Designing a minibinder for a Streptomyces response regulator

The target is a response regulator transcription factor from Streptomyces, possibly just one domain of the full protein.

Target sequence: MTLTPRERQVLLLLAGGAGNASIAYRLGVVERTTKKHVTSILEKLRVSSRLGAALVAHQHHRELCGQAAGAVPVPGGTPAPRSTTSK

The binder is a 93-residue minibinder that starts as: PSRVKLRIRLRSSSLLANALAFYRVGQTLNKVIDKYPPNSRVKVRLRVRKRDGSVYVYDFDFKAKDIIEYPEGSFYVFSQPNLKEVEADIVVD

The predicted pose of the binder on its target:
Amino acid sequence: MTLTPRERQVLLLLAGGAGNASIAYRLGVVERTTKKHVTSILEKLRVSSRLGAALVAHQHHRELCGQAAGAVPVPGGTPAPRSTTSK
Amino acid sequence: PSRVKLRIRLRSSSLLANALAFYRVGQTLNKVIDKYPPNSRVKVRLRVRKRDGSVYVYDFDFKAKDIIEYPEGSFYVFSQPNLKEVEADIVVD
């Protein structure tokens, strides 16, 4: 079962500790819309809780944040491990 | 400017421990930036210690409204095996 792009955003925020009101604020939607996304995510992942969804997200992190999610974001300071010491 | 530092020691190398560390750092980050306008600059430094003693540093720089960039980038950090400790240094200006 594949999450929509918006559902991936919501899953990442909730797994990262954001509450529904905070998620709604950050995404520019009403809280009811966020609740619908959370419900859909729980159903698609076949889990019954936000923590369950977070655990599944960690199990499948590549699919969530990698190529399928529109490539790894590149914020300032790339978060890849540095193979050599930076000094 | 607000500066918050937290240190999370992972007692085990379990998926649950990693997920909780990710959740807790993010929860603190959201709480801090909720006090600031959307265009406030947020800097997060993650200092990650592995159980073999190696240390890695990951830097994130984004506007408060663009917080989704943080979990999108940091998820890989907290998905690594053998995490012993994560220190998060959060700065908002």

The site is mostly helical. It includes the target's L12 to A18, S22 and R26, and a stretch from L51 to C65 that carries H58 and H61. The binder lays two helices against this surface, while its third strand lies near a target loop around P79. All structures and outcomes here are computed predictions, and none has been tested by experiment. Each mutant is made from the best design so far and compared with it, and mutations always refer to the binder.

Q: What happens with F22A, Y58F and I67W?

A: The predicted effect is neutral, and the starting design stays. Alanine gives up F22's contacts with the target's A15 and G16 and only grazes H58. The larger W67 keeps the target's R26 and also reaches L13. The binder shifts, and its residue 58 moves from the target's P79 to G77. Losses and gains may cancel.

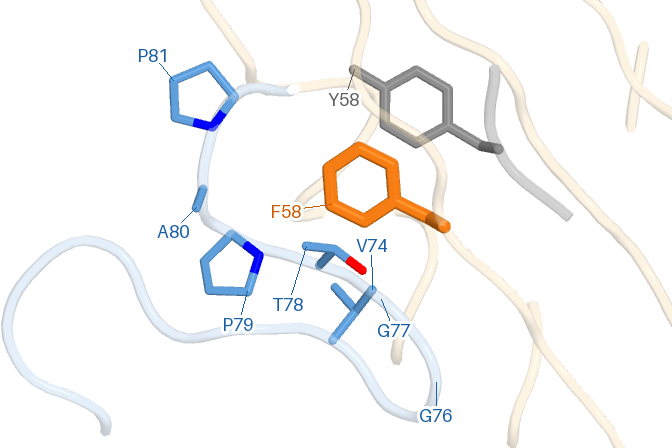
Y58F beside the target's loop, including G77 and P79, with the old side chain gray, the new one orange and target residues blue. These views use one predicted model apiece and draw its polar contacts as dashes; only those that persist from model to model count as bonds in the text.

Q: How do S2K and D59E fare?

A: Predicted binding is about the same, and neither is kept. Binder position 2 has no lasting contact as serine or lysine, and either acid at 59 only brushes the target's G76 to T78.

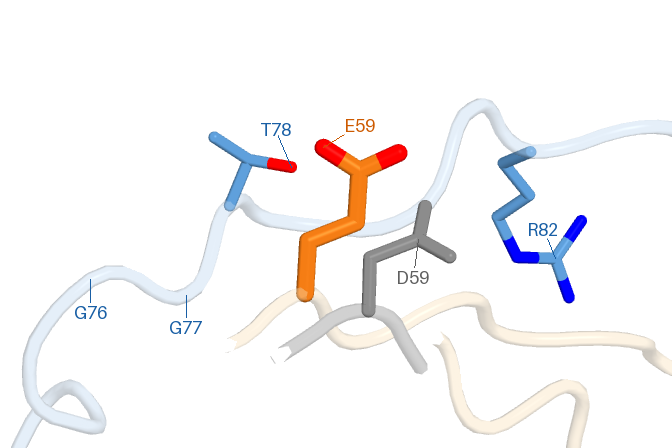
D59E near the target's G76, G77, T78 and R82.

Q: What about I33K, V57E and E69D?

A: This mutant is expected to be a much weaker binder, with no reliable placement on the target. Of the original residues, only I33 makes a steady contact, against the target's R26. A lysine there could repel the arginine, but the three mutations cannot be judged separately.

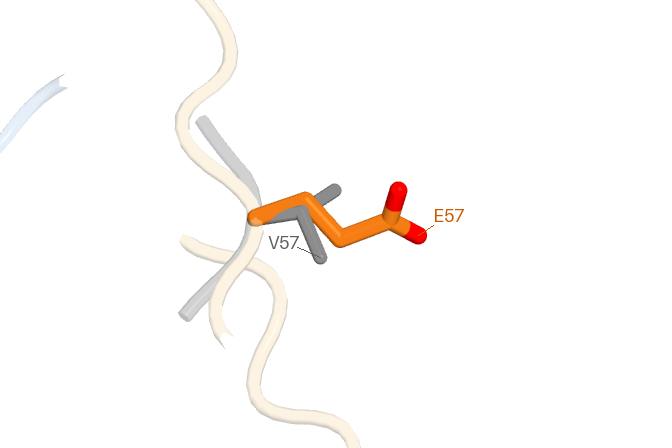
V57E, with the mutant overlaid on the earlier pose and no target residue close enough to draw.

Q: What do I68W and G73I do?

A: Together they make little predicted difference and are dropped. W68 leaves the target's Q9 and L13 for R26, and I73 gains a contact with the target's V72. Meanwhile the binder's I33 and D34 both lose R26, salt bridge included. Tryptophan stacks well with arginine, which may compensate.

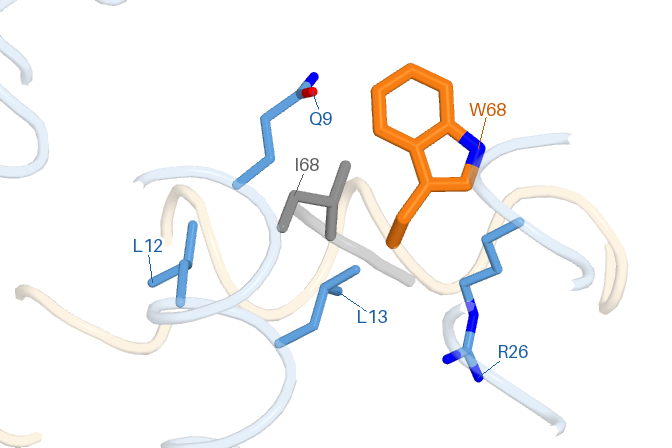
I68W among the target's Q9, L12, L13 and R26.

Q: What follows from L15D and D34M?

A: The predicted effect is strongly negative, and no dependable pose remains. L15 lies against the target's H58 and Q59, where an aspartate would put charge into a packed contact. Methionine cannot reproduce D34's salt bridge to the target's R26. Since the previous mutant loses that bridge without apparent harm, L15D is a plausible cause, though it is not isolated.

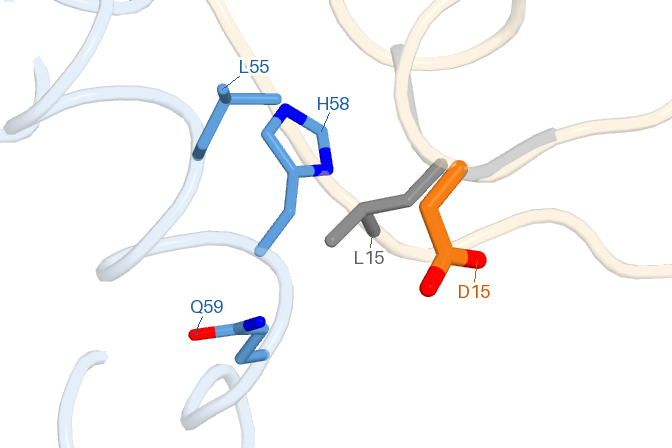
L15D near the target's L55, H58 and Q59, with the mutant overlaid on the earlier pose.

Q: How does the design respond to F22H and V57I?

A: It is expected to be a stronger binder, and this mutant becomes the best design so far. F22 rests against the target's A15, G16 and H58. Histidine keeps a ring against H58 and adds a hydrogen bond to it. The pose shifts, bringing the binder's F75 onto the target's A15 and breaking the hydrogen bond from the binder's N30 to the target's S22. I57 only skims the target's T78 and A80, so H22 seems the likelier contributor.

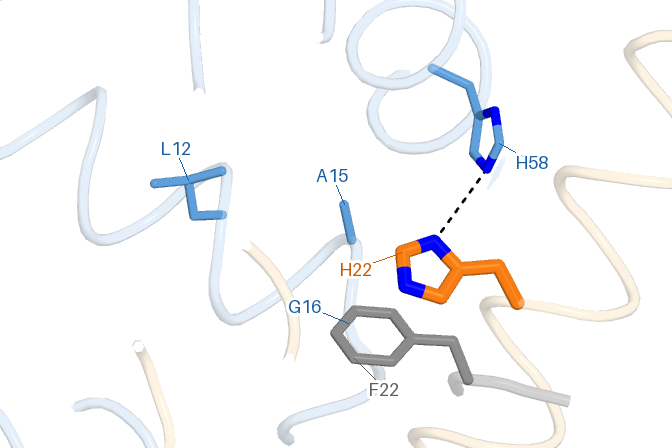
F22H with the target's L12, A15, G16 and H58.

Q: What comes of G26R and A64E?

A: The predicted effect is negative, and the binder's placement becomes uncertain. The binder's G26 sits close to the target's G16 and G17, where there may be no room for arginine. A64 only grazes the target's R26, and the share due to its replacement is unknown.

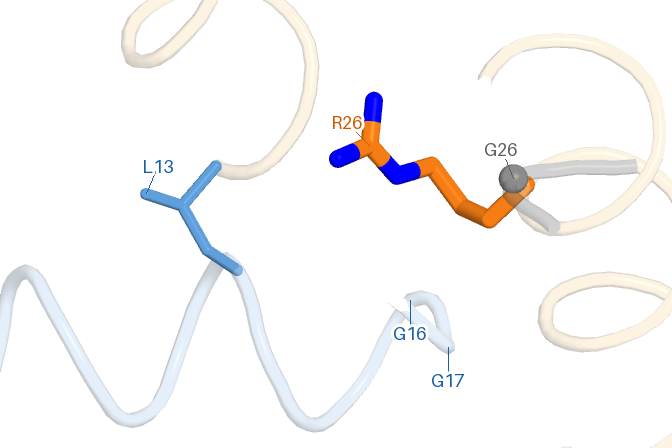
G26R beside the target's L13, G16 and G17.

Q: What is the effect of Y56Q, E69V and F78T?

A: A much weaker binder is predicted, without a trustworthy pose. The contacts do not explain this: Y56 and F78 only brush the target's T78 and H58, respectively, and E69 has no steady partner. The two aromatic side chains may support the binder's own fold.

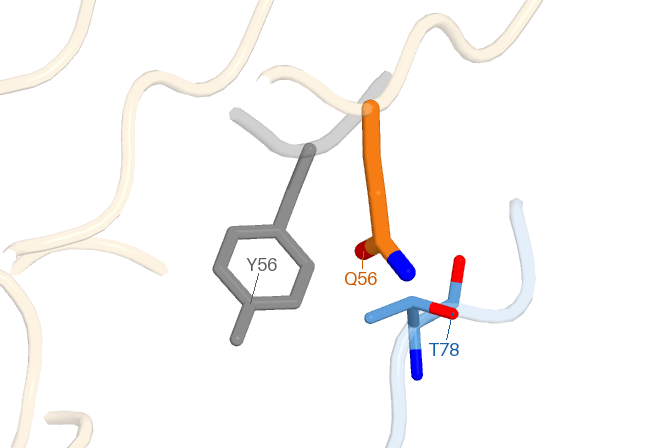
Y56Q near the target's T78, with the mutant overlaid on the earlier pose.

Q: What does F75M do on its own?

A: The predicted effect is strongly positive, and M75 joins the best design so far. F75 touches the target's L12, A15, A57, H58, H61 and C65. Methionine gives up L12 and A15, keeps the rest and reaches L64. As the pose adjusts, the binder's L16 meets the target's L51, and Y76 hydrogen bonds to the backbone of the target's G66. A flexible hydrophobic chain probably fits this pocket better than a rigid ring.

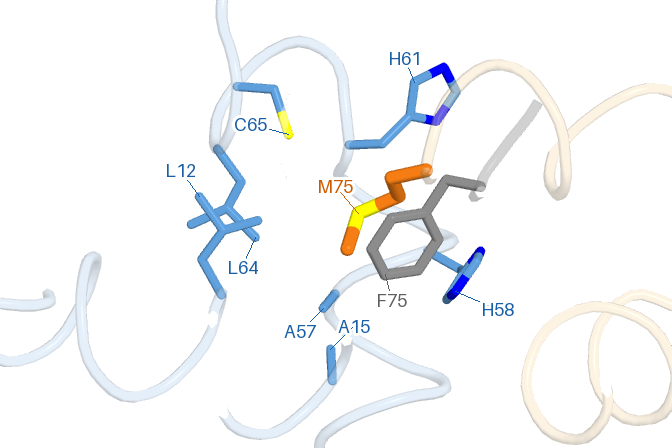
F75M among the target's L12, A15, A57, H58, H61, L64 and C65.

Q: Where do D34E, D59E and P71K lead?

A: This mutant is expected to bind much more weakly. D34 hydrogen bonds to the target's S22 and forms a salt bridge with R26, and the longer glutamate holds neither. K71 trades proline's packing against the target's L12 for a hydrogen bond to the G16 backbone, while the binder's N30 loses its own bond to that backbone. A new salt bridge from the binder's E72 to the target's R8 does not rescue the design. D59E appeared harmless earlier, which points toward the other two mutations.

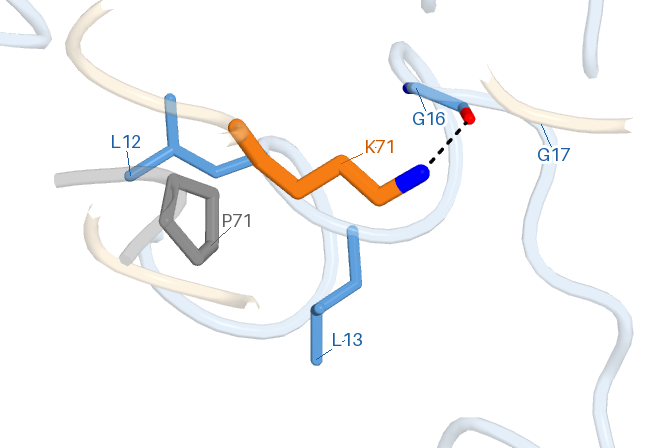
P71K near the target's L12, L13, G16 and G17.

Q: How about I57L, Y76E and S79A?

A: The predicted effect is large and negative. Y76 lies against the target's H61, C65 and Q67 and bonds to the G66 backbone, whereas glutamate merely grazes H61. Alanine lacks the hydroxyl with which S79 bonds to the target's H58, and it loses most contact with H61. The binder shifts, and M75 slips off the target's C65. L57 stays peripheral, so the loosened grip around H58 and H61 is the likelier explanation.

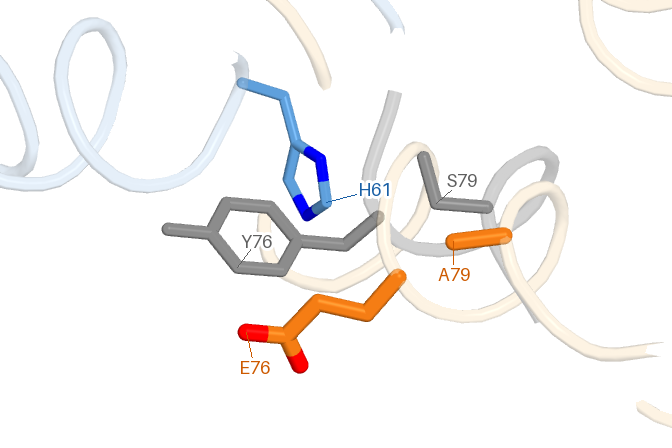
Y76E and S79A beside the target's H61, with the old binder overlaid on the new pose.

Q: What happens with I67D and E72W?

A: Weaker binding is predicted. Although its charge is complementary, D67 makes only slight contact with the target's R26, which isoleucine lies against. W72 keeps the target's L12 and adds A68, but the pose moves, and the binder's N30 and D34 lose their hydrogen bonds to the target's G16 and S22. Since tryptophan at 67 was tolerated in an earlier mutant, that position may need bulk more than charge.

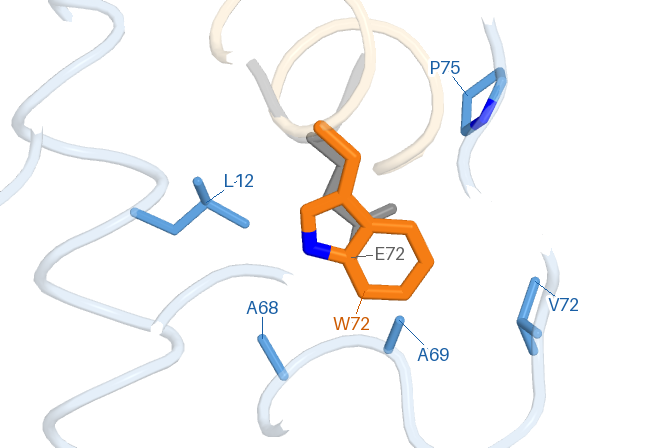
E72W near the target's L12, A68, A69, V72 and P75, with the old binder overlaid on the new pose.

Q: What do L15P, F60Y and M75A bring?

A: The predicted effect is sharply negative. Proline loses L15's contacts with the target's L55 and Q59, hardly reaches H58, and may distort the binder's helix. Alanine retains only the target's H61 from the pocket that M75 fills. Binder position 60 has no steady contact either way, so lost hydrophobic packing at 15 and 75 is the probable cause.

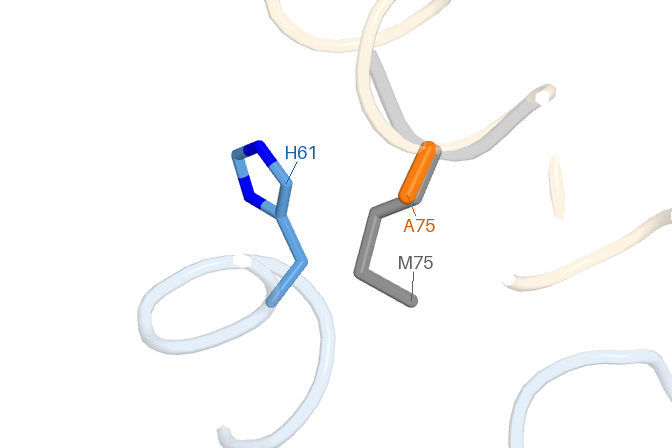
M75A beside the target's H61, with the old binder overlaid on the new pose.

Q: What results from K5R, L16R and Y76P?

A: The mutant is expected to be a stronger binder, and all three mutations are carried forward. Binder position 5 remains out of contact. R16 largely gives up leucine's contacts with the target's L51 and L55, while the binder's Y23 picks up L51. P76 keeps the target's H61 and C65 but loses Q67 and the bond to G66. The contacts do not readily explain the gain, though they suggest that L16 and the tyrosine's hydrogen bond are dispensable.

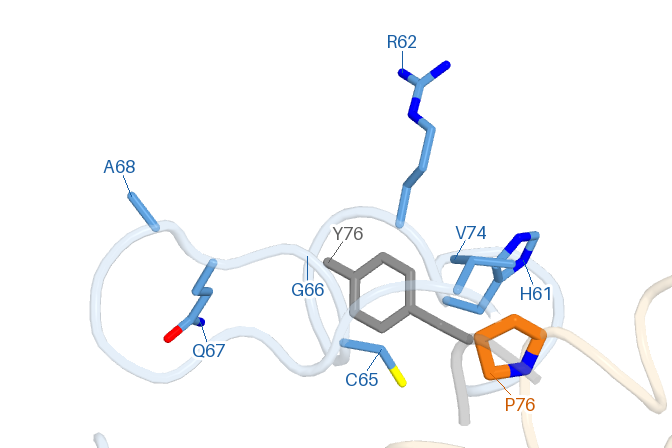
Y76P near the target's H61, R62, C65, G66 and Q67.

Q: What does H22F do on its own?

A: Predicted binding is far weaker, with no reliable pose. Phenylalanine offers a ring but cannot make histidine's hydrogen bond to the target's H58, which suggests that the bond matters here. The starting design does dock with F22, and an early mutant tolerates alanine, so the need for histidine seems to depend on the other mutations now present.

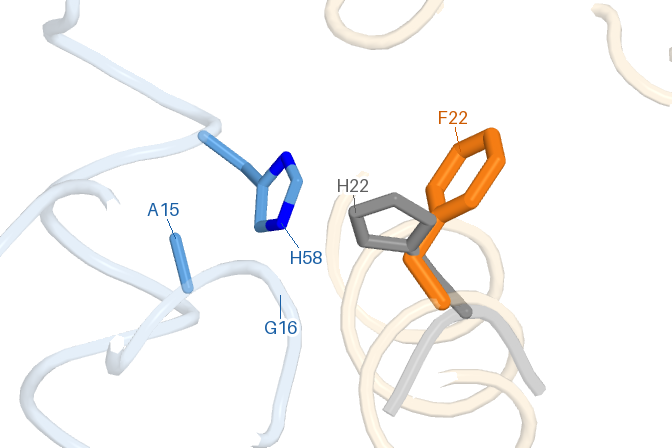
H22F with the target's A15, G16 and H58.

Q: How do G73A, M75F and P76E fare?

A: Their predicted effect is negative, and they are not kept. A73 makes no steady contact. F75 touches the same target residues as methionine, plus A15. E76 exchanges packing against the target's H61 and C65 for a salt bridge to R62, and the binder's S79 also loses H61. The result fits the earlier preference for methionine at 75 and the earlier setback involving glutamate at 76, without separating them.

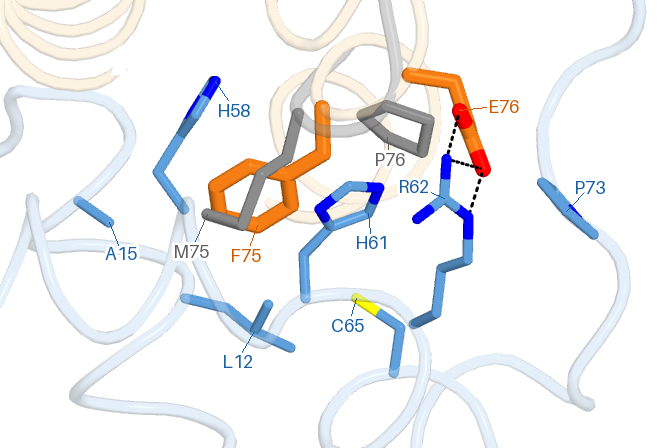
M75F and P76E among the target's L12, A15, H58, H61, R62 and C65.

The best design overall carries K5R, L16R, F22H, V57I, F75M and Y76P. Its modelled interface is confident, and it is expected to be a much stronger binder than the starting design.

Final sequence: PSRVRLRIRLRSSSLRANALAHYRVGQTLNKVIDKYPPNSRVKVRLRVRKRDGSVYIYDFDFKAKDIIEYPEGSMPVFSQPNLKEVEADIVVD

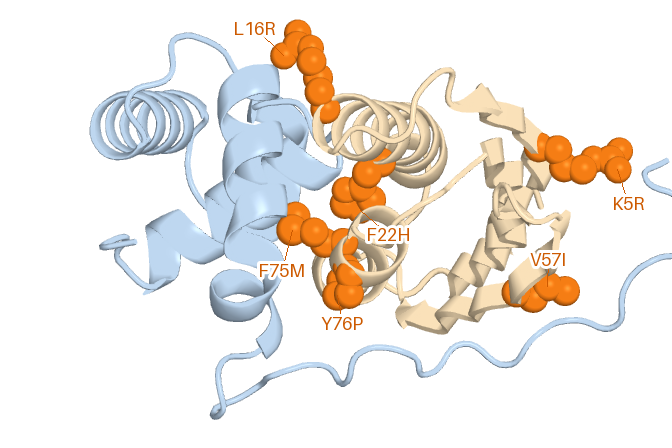
The whole final complex, with the target pale blue, the binder pale orange and side chains that differ from the start as orange spheres.

The predictions favor a binder that surrounds the target's H58 and H61. The clearest evidence, from single mutations, supports a flexible methionine at binder position 75, in the pocket lined by the target's L12, A57, H58, H61 and C65, and a histidine at 22 that hydrogen bonds to H58. Combined mutations suggest keeping leucine at 15 against the target's L55, H58 and Q59, serine at 79 to bond with H58, and an uncharged residue such as proline at 76 against H61 and C65.

Across the rest of the site, the predictions lean toward hydrophobic side chains at binder positions 33 and 67 beside the target's R26, a short aspartate at 34 for S22 and R26, proline at 71 against L12, and glycine at 26 next to G16 and G17. They disfavor mutants that shrink the side chains at 15 and 75, put charge into these packed contacts, or replace the binder's Y56 and F78 along with E69. A new salt bridge is not enough to make up for lost packing in these models.